Trying substitutions in an antibody against a barrier-to-autointegration factor-like protein

The target was the barrier-to-autointegration factor-like protein of Myripristis murdjan.

Target sequence: MNSSNKHQNFVSKPMEDKAVTDMPGIRGALGKRLQKQGFDKAYMLLGKFVAHKKNTEKFAKWLRETFGASAQQADICTRSLQEWCEIFLSTPTSCLDTTTSRPDTPTSCLDTPTSW

Starting antibody Fv: VH: QVQLPESGPRLVKPSETLSLTCSVSGESITIVNYRWTWIRQHPGKGLEWIGNILFSGVTKYSPSLKTRLTISIDTSKNQFYLRLNSATAADTAVYYCARLQSSLDDDEGVSAYMDVWGQGTTVTVSS VL: DIVMTQSPLSLPVTPGEPASISCRSSQSSEDSYFLSIYDWYLQKPGQSPQLLIYLVSKRASGVPDRFSGSGSGTYFTLKISRVEAEDVGVYYCMQHTLSPSTFGQGTKVEIK

The two are predicted to dock like this:
């Protein structure tokens, strides 16, 4: 019943300069399509996620419609980004906005529509 | 073998704070893909999710309890806690802690499930 | 909040009979970009709940193969191919697709 090593490796470590293909759900043709459009680093997808105000449905929709990600790929990738943010960008009471050291949209940050 | 014993006072007076501790034994509470969960069961009723906490301190709460609810964690003691302010008779229940495990697998997809549960502790709110 | 509706709520069975429990989610799967995450739990009399099925159809460790799960979208089913006396208790489905996680009402399975 072990989670994939890719999932645990991604969410347990700083983002740094990881390749986009190190992200859960990003492999094969999807990875190549992302790289071709200039998204060769994981932090670039994090940037897009934050640009969508961490709205998981909007980010997942963008990934599917723009790059042809499957429903499963988009779901996995989006949840991994949300989980990474909860581990590395959150204080106990809030999520962080990349434009400030303090979030100014606590409802969208604290109540993102993923289950856990 | 992982165990999650619940502890705390079994009798709470109305308007006081219901406080419980879940002690995690057999593993570290800081494992990254776990969320530490509180669930309750009113007499003769079904299960109700209360909320959970990640080791980083990020919480999610049941909306019906959110204004009275605090879940906290102490990683140095390997424990997490439930506090429910302004208790009423409606808070009388068996309280469980549980470990939520998640998996984001490229082939199998997304799962989340509670594979380890405490034995439960009965809390009565009464004069 | 996603409401999980179980059917039936009470299920008397004779040992050796099959049993089937359904669970329906109030969330429309056609309007969501997220796949459904559903579990099944059994609470035997006087015990804590225990995980039976996760990932729609995967049995938890130690769960006999007479238990099976299936379903997709918003409709899920737990089946017991031949009920045994030790299978009595209350069965719960649960969703983790969206916060807050929610349980079904429970289905009480008992020997008649």
């Amino acid at each position: 019943m072990n989670s994939s090593n890719k999932h645990q490796n991604f969410v347990s470590k700083p983002m740094e300069d990881k390749a986009v293909t190190d992200m859960p759900g990003i492999r094969g043709a999807l990875g190549k399509r992302l790289q071709k459009q200039g998204f060769d680093k994981a932090y670039m997808l994090l940037g897009k996620f934050v640009a969508h105000k961490k709205n998981t449905e909007k980010f997942a929709k963008w990934l599917r419609e723009t790059f042809g990600a499957s429903a499963q790929q988009a779901d996995i990738c989006t949840r991994s980004l949300q989980e990474w943010c909860e581990i590395f960008l959150s204080t106990p009471t809030s999520c962080l906005d990349t434009t400030t050291s303090r979030p100014d949209t606590p409802t969208s940050c604290l109540d993102t529509p993923t289950s856990w | 073998q992982v165990q999650l014993p619940e502890s705390g006072p079994r009798l709470v007076k109305p308007s006081e704070t219901l406080s419980l501790t879940c002690s995690v034994s057999g593993e570290s509470i800081t494992i990254v893909n776990y969320r530490w969960t509180w669930i309750r069961q009113h007499p003769g009723k079904g299960l109700e999710w209360i909320g959970n906490i990640l080791f980083s301190g990020v919480t999610k709460y049941s909306p019906s309890l959110k204004t009275r609810l605090t879940i906290s964690i102490d990683t140095s003691k390997n424990q997490f806690y439930l506090r429910l302010n302004s208790a009423t008779a409606a808070d009388t229940a068996v309280y469980y802690c549980a470990r939520l495990q998640s998996s984001l697998d490229d082939d199998e997809g997304v799962s989340a499930y509670m594979d380890v549960w405490g034995q439960g502790t009965t809390v009565t709110v009464s004069s | 909040d996603i409401v999980m509706t179980q059917s039936p709520l009470s299920l008397p069975v004779t040992p050796g009979e099959p049993a089937s429990i359904s669970c329906r989610s109030s969330q429309s799967s056609e309007d969501s970009y997220f796949l459904s995450i559903y579990d099944w739990y059994l609470q035997k009399p006087g015990q804590s709940p225990q995980l039976l099925i996760y990932l729609v159809s995967k049995r938890a460790s130690g769960v006999p193969d007479r238990f099976s799960g299936s379903g997709s979208g918003t409709y899920f089913t737990l089946k017991i191919s031949r009920v045994e006396a030790e299978d009595v208790g209350v069965y719960y489905c649960m969703q983790h697709t969206l916060s807050p996680s929610t349980f079904g009402q429970g289905t009480k399975v008992e020997i008649k």

All structures and binding effects described here were computed predictions, not laboratory measurements.

The first trial was H:L100M + H:D107E + L:S101Q (H: and L: mark the antibody's heavy and light chains, target residues have no prefix, and each chain is numbered sequentially). H:L100 had rested against W116, H:D107 had formed a salt bridge with R27, and L:S101 had grazed S115. As long as these substitutions were included, the binder was predicted to fall far short of the parent, meaning the best design so far. No reliable bound arrangement emerged, so the loss could not be traced to any one change.

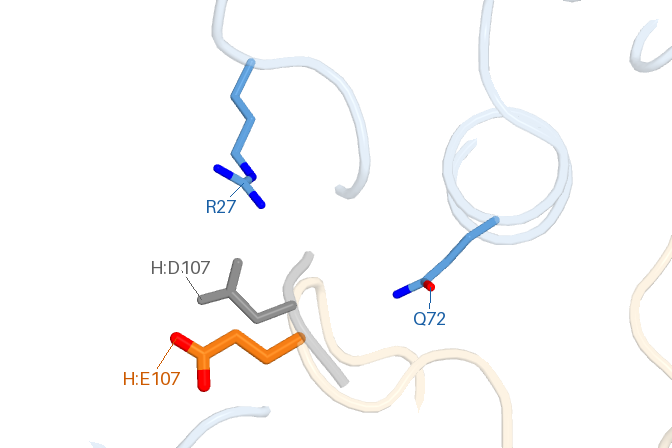
H:D107E near R27 and Q72, with the old side chain in gray, the new one in orange and target residues in blue. Each close-up shows one of several predicted models, with close polar atoms joined by dashes; the description keeps to bonds found in a majority of the models.

Trial 2 paired H:S103T + L:L98A. The serine had lightly touched S3, S4 and H7, while the leucine had lain against P113. The variant was predicted to lose much of its affinity. It could not be placed on the target with confidence, leaving crowding by threonine and the loss of leucine's bulk as untested explanations.

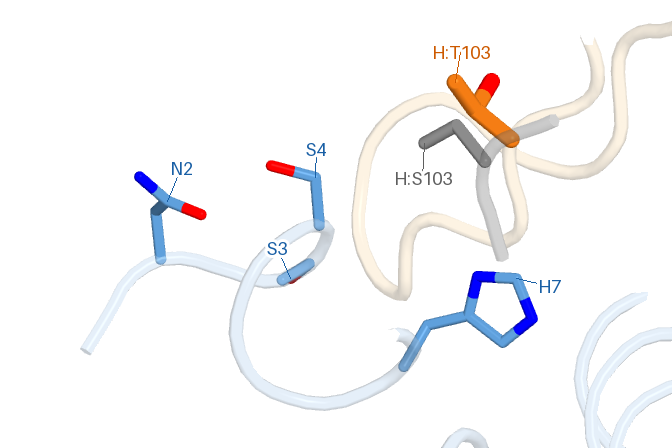
H:S103T beside the target's N2, S3, S4 and H7.

Trial 3 combined H:V32L + L:S32Y + L:T97A. H:V32, in CDR-H1, had nestled against V11, S12 and I87. L:S32 had brushed E57, and L:T97 had skimmed R79 and P113 through S115. The mutant was expected to bind far less avidly than the parent. Its position was uncertain, though either enlarged side chain might have been hard to accommodate.

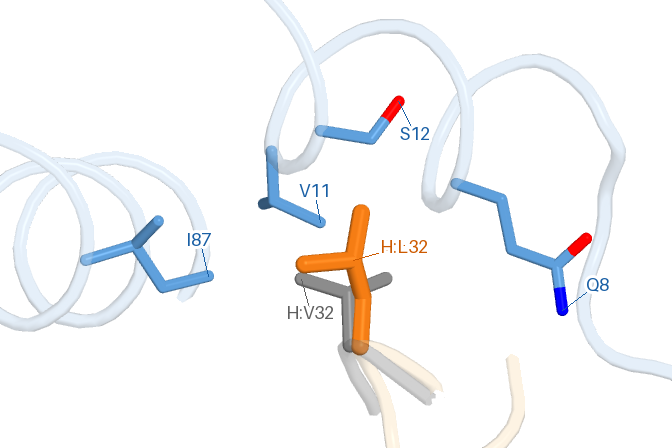
H:V32L laid onto the parent's pose, with the target's Q8, V11, S12 and I87.

Trial 4 made the single substitution H:R35K in CDR-H1, where arginine had formed a salt bridge with E86 and leaned on W116. With lysine in place, the binder fell far below the parent in predicted binding. No dependable pose remained. Since lysine kept the positive charge, arginine's longer reach and flat, hydrogen-bonding guanidinium group probably mattered.

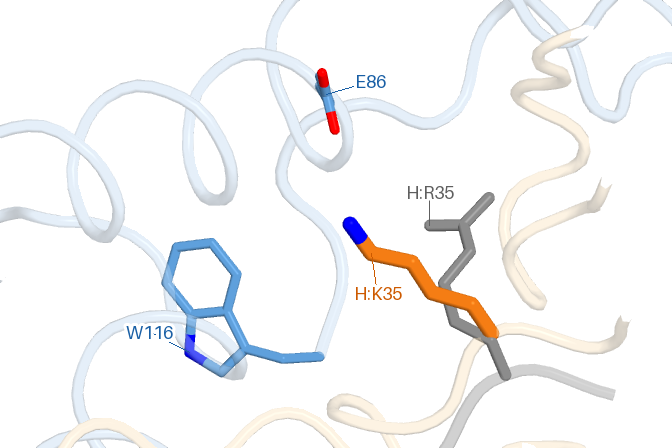
H:R35K with the target's E86 and W116.

Trial 5 changed CDR-H3 with H:S102I + H:G109L + H:V110F. H:S102 had contacted W116, H:G109 had grazed Q72 and I76, and H:V110 had sat against D75, I76, R79 and W116. As long as it carried this set, the binder was predicted to track the parent closely. The isoleucine kept W116, the leucine brushed Q72, and the phenylalanine exchanged D75 for H7. Nearby, H:L104 gained I76 but lost R79, S80 and its backbone hydrogen bond to H7. The extra bulk seemed merely to redistribute contacts, and the set was not kept.

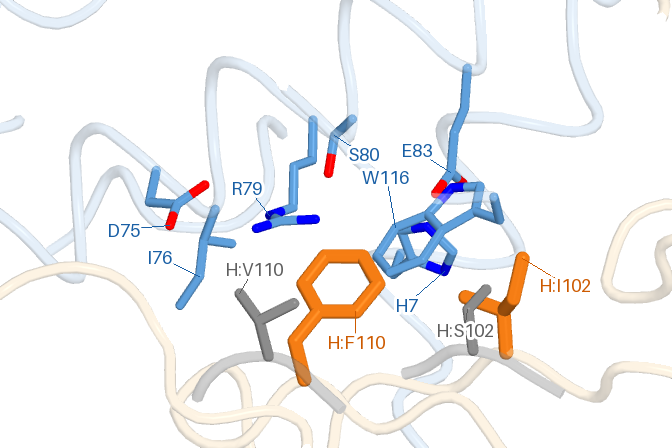
H:V110F and H:S102I among target residues including H7, I76, R79 and W116.

Trial 6 was H:D105A, at a CDR-H3 aspartate that had only skirted S4, Q72 and I76. The variant was predicted to lose affinity. It had no trustworthy pose, and such faint contacts did not explain the loss. The aspartate may have helped shape the loop.

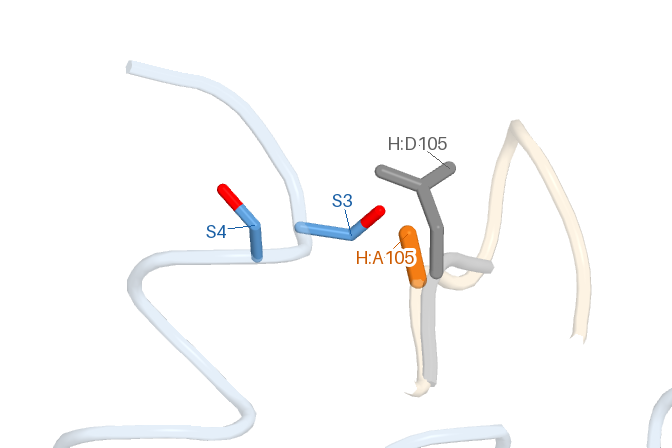
H:D105A near the target's S3 and S4.

Trial 7, H:R35K + H:D105N + L:L98F, replaced the arginine paired with E86, that same lightly engaged aspartate, and the leucine against P113. The mutant was expected to bind much less avidly than the parent. Its placement was unresolved. H:R35K had caused a large drop alone, so little could be inferred about its companions.

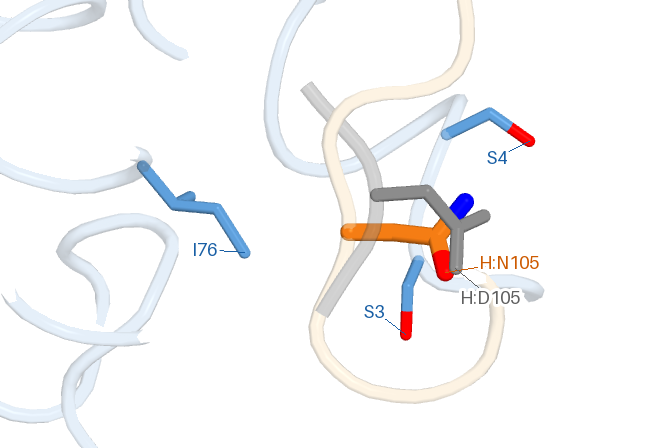
H:D105N near the target's S3, S4 and I76.

Trial 8 tested L:I37L in CDR-L1, where isoleucine had pressed against W116. With leucine in place, the modelled binder greatly underperformed the parent. No convincing complex was found. The two side chains are equal in size, which suggested that the position of the branch mattered for packing or loop shape.

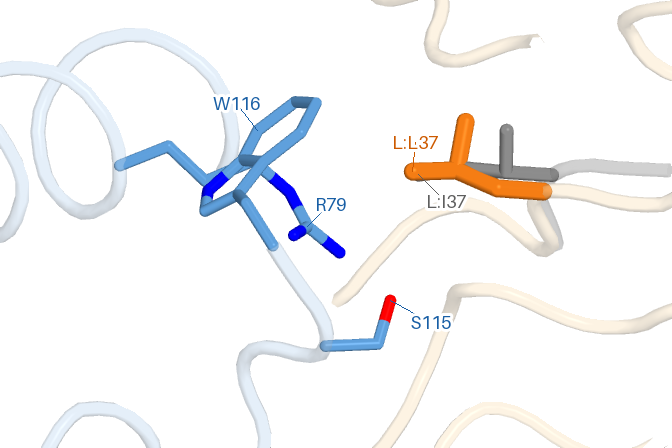
L:I37L with the target's R79, S115 and W116.

Trial 9, still built on the starting design, was H:V58S in CDR-H2. The valine had rested against E86. As long as H:V58S was included, the binder was predicted to outbind the parent, and the substitution was carried forward. Serine stayed against E86, while H:L54 gained contact with I87 and L:S99 formed a backbone hydrogen bond with T114. A small polar group plausibly suited the charged glutamate better and let the loop settle.

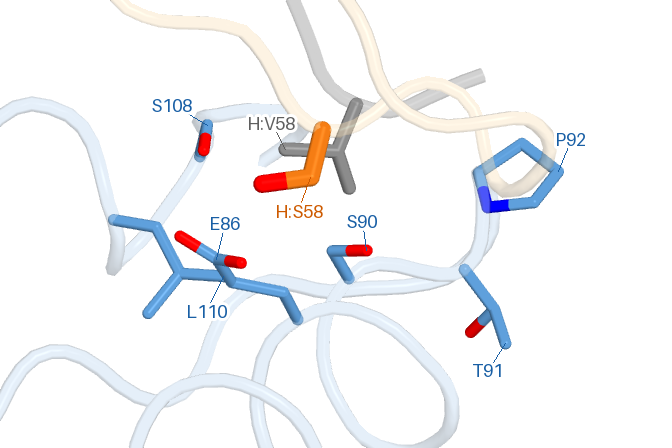
H:V58S with target residues including E86, S90, T91 and P92.

Trial 10 introduced L:F34M in CDR-L1, where the ring had contacted T56, E57, A60, D75 and T78. The variant was predicted to keep roughly the parent's affinity and was not adopted. Methionine covered nearly the same patch, trading A60 for R79, so an aromatic ring appeared unnecessary there.

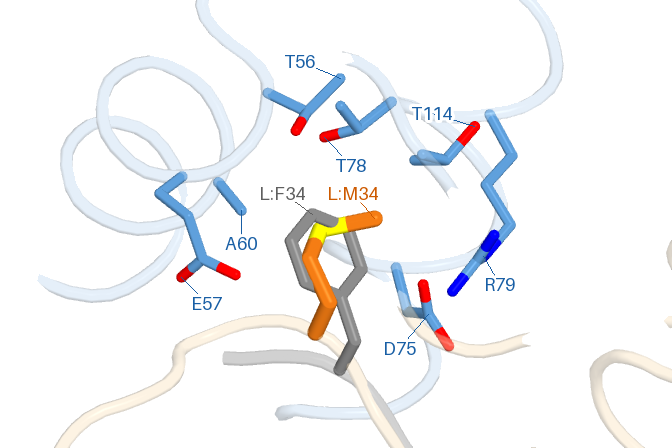
L:F34M among target residues including T56, E57, A60, D75, T78 and R79.

Trial 11 joined H:L104Y + L:F34M, revisiting that phenylalanine. The CDR-H3 leucine had touched H7, R79, S80 and W116, with a backbone hydrogen bond to H7. The mutant was expected to bind more avidly and became the parent. In a shifted pose, tyrosine lay against S3, S4, H7 and I76, hydrogen-bonded to H7 and E83, and paired its backbone with that of S4. The methionine's backbone bonded to E57, while H:K60 and H:S102 let go of W116. Because L:F34M alone had been neutral, tyrosine's combination of ring and hydroxyl probably drove the gain, although the two substitutions may have cooperated.

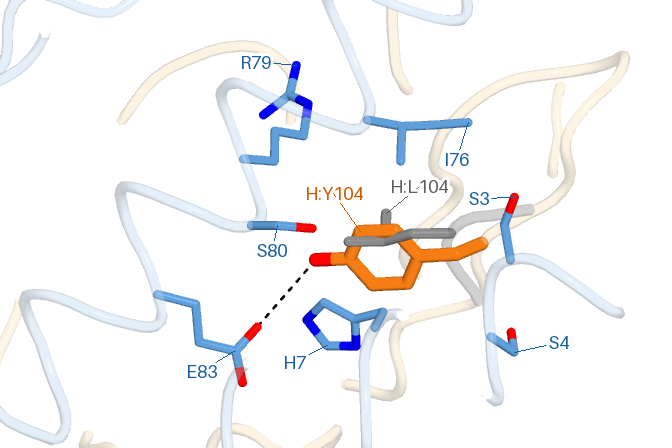
H:L104Y with the target's S3, S4, H7, I76, R79, S80 and E83.

Trial 12 was H:Q101N, shortening a CDR-H3 residue that had no consistent target contact. With asparagine in place, the binder was predicted to trail the parent by a wide margin. The new residue did not engage the target either, but the pose moved. H:N33 lost its hydrogen bond to H7 and H:Y104 its backbone pairing with S4, although H:D106 gained a salt bridge to K6. The longer side chain may have supported the loop from within.

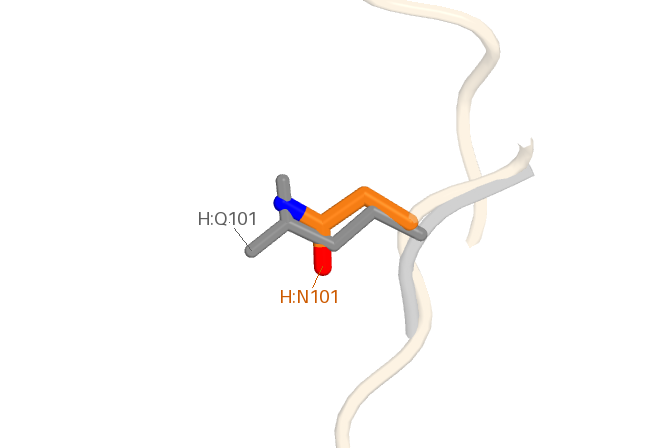
H:Q101N, with no target residue near enough to draw.

Trial 13 made L:P100S in CDR-L3, at a proline that also lacked a lasting contact. As long as serine was included, the binder was expected to outbind the parent, so it was kept. The serine found no target partner itself. Hydrogen bonds appeared from H:S58 to E86, L:S32 to E57 and the H:D106 backbone to Q72, while losses included a salt bridge between H:K60 and E86. Removing proline's constraint perhaps let neighboring loops readjust.

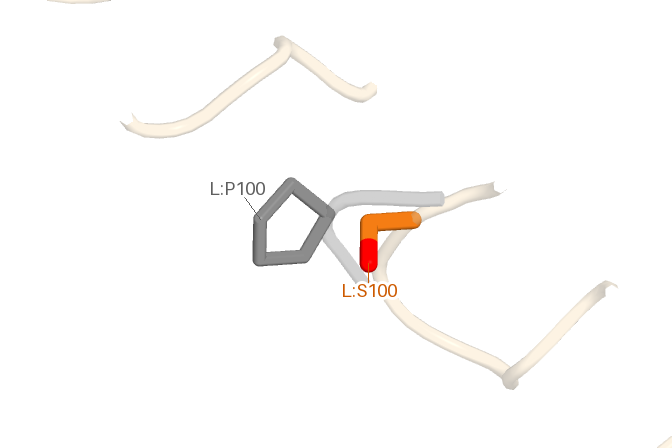
L:P100S, with no target residue within drawing range.

Trial 14 combined H:I31P + H:Q101E + H:S102E, at positions that made no steady contact in the parent. The variant was predicted to gain affinity, and all three were carried forward. H:P31 and H:E101 stayed off the target, and H:E102 sat near the like-charged E83, normally a liability. These positions' own contacts thus did not explain the gain. Elsewhere, H:V32 and H:L54 closed onto I87 and H:Y104 onto I76, suggesting better-seated loops.

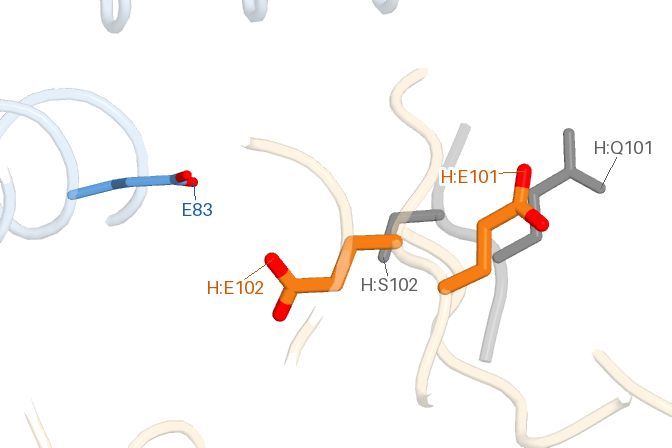
H:S102E and H:Q101E with the target's E83.

Trial 15 was H:D107S + H:E108L + H:G109L in CDR-H3. The aspartate's backbone had hydrogen-bonded to Q72, the glutamate had brushed Q72, and the glycine had grazed Q72 and I76. With these in place, the binder underperformed the parent in predicted binding. H:L108 lay against Q72, Q73 and I76, but H:S107 disengaged and H:L109 only skimmed I76. The pose shifted, and H:Y104 lost its S3 contact and backbone bonds to S4. The new packing apparently did not repay those losses.

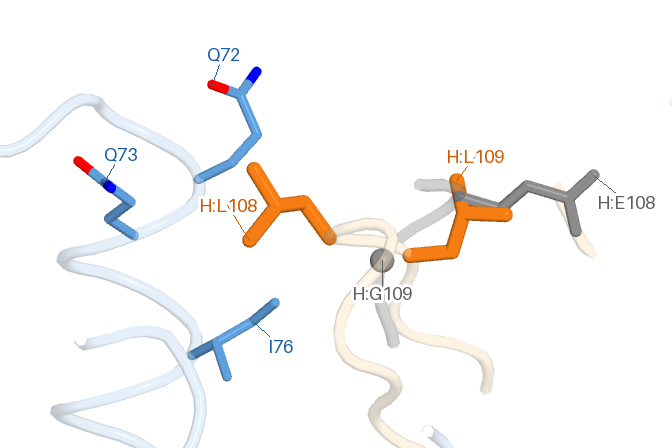
H:E108L and H:G109L near the target's Q72, Q73 and I76, with the parent laid onto the new pose.

The best design came from trial 14 and carried H:I31P + H:V58S + H:Q101E + H:S102E + H:L104Y + L:F34M + L:P100S. It was predicted to bind far better than the starting antibody, with a confidently modelled interface.

Final sequence: VH: QVQLPESGPRLVKPSETLSLTCSVSGESITPVNYRWTWIRQHPGKGLEWIGNILFSGSTKYSPSLKTRLTISIDTSKNQFYLRLNSATAADTAVYYCARLEESYDDDEGVSAYMDVWGQGTTVTVSS VL: DIVMTQSPLSLPVTPGEPASISCRSSQSSEDSYMLSIYDWYLQKPGQSPQLLIYLVSKRASGVPDRFSGSGSGTYFTLKISRVEAEDVGVYYCMQHTLSSSTFGQGTKVEIK

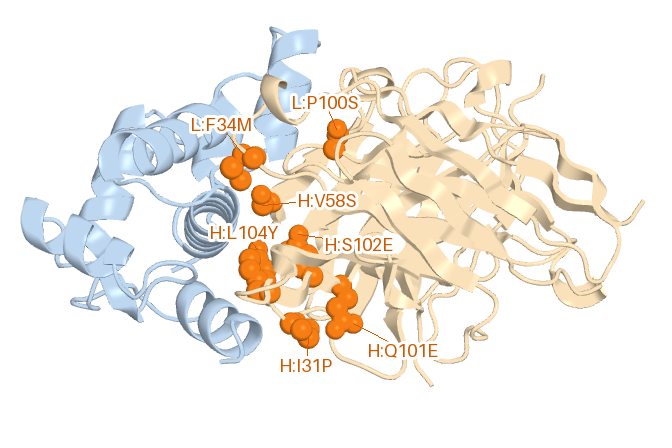
The whole final complex, with the target in pale blue, the binder in pale orange and side chains that differ from the start as orange spheres.

Overall, the predictions favored a binder that gripped the target's helices, and the early contacts with the tail around W116 faded. At E86 they favored arginine at H:35 for the salt bridge and a small hydrogen-bonding residue at H:58, with the hydrophobic H:V32, H:L54 and H:F55 covering I87. In CDR-H3 they favored tyrosine at H:104, spanning S3, S4, H7, I76 and R79, alongside the acidic H:D106 paired with R27. On the light chain, either phenylalanine or methionine at L:34 covered the patch around T56 and T78, flanked by L:Y33 against K61 and R64 and L:L35 against Q72 and D75.

The predictions disfavored H:D105A and, more strongly, the seemingly conservative H:R35K, L:I37L and H:Q101N. Sets that added hydrophobic bulk across H:108 to H:110 brought no gain. Positions off the contact surface also counted: serine was preferred to proline at L:100, and the better designs kept a side chain of glutamine's length at H:101, probably because both helped position the loops that met the target.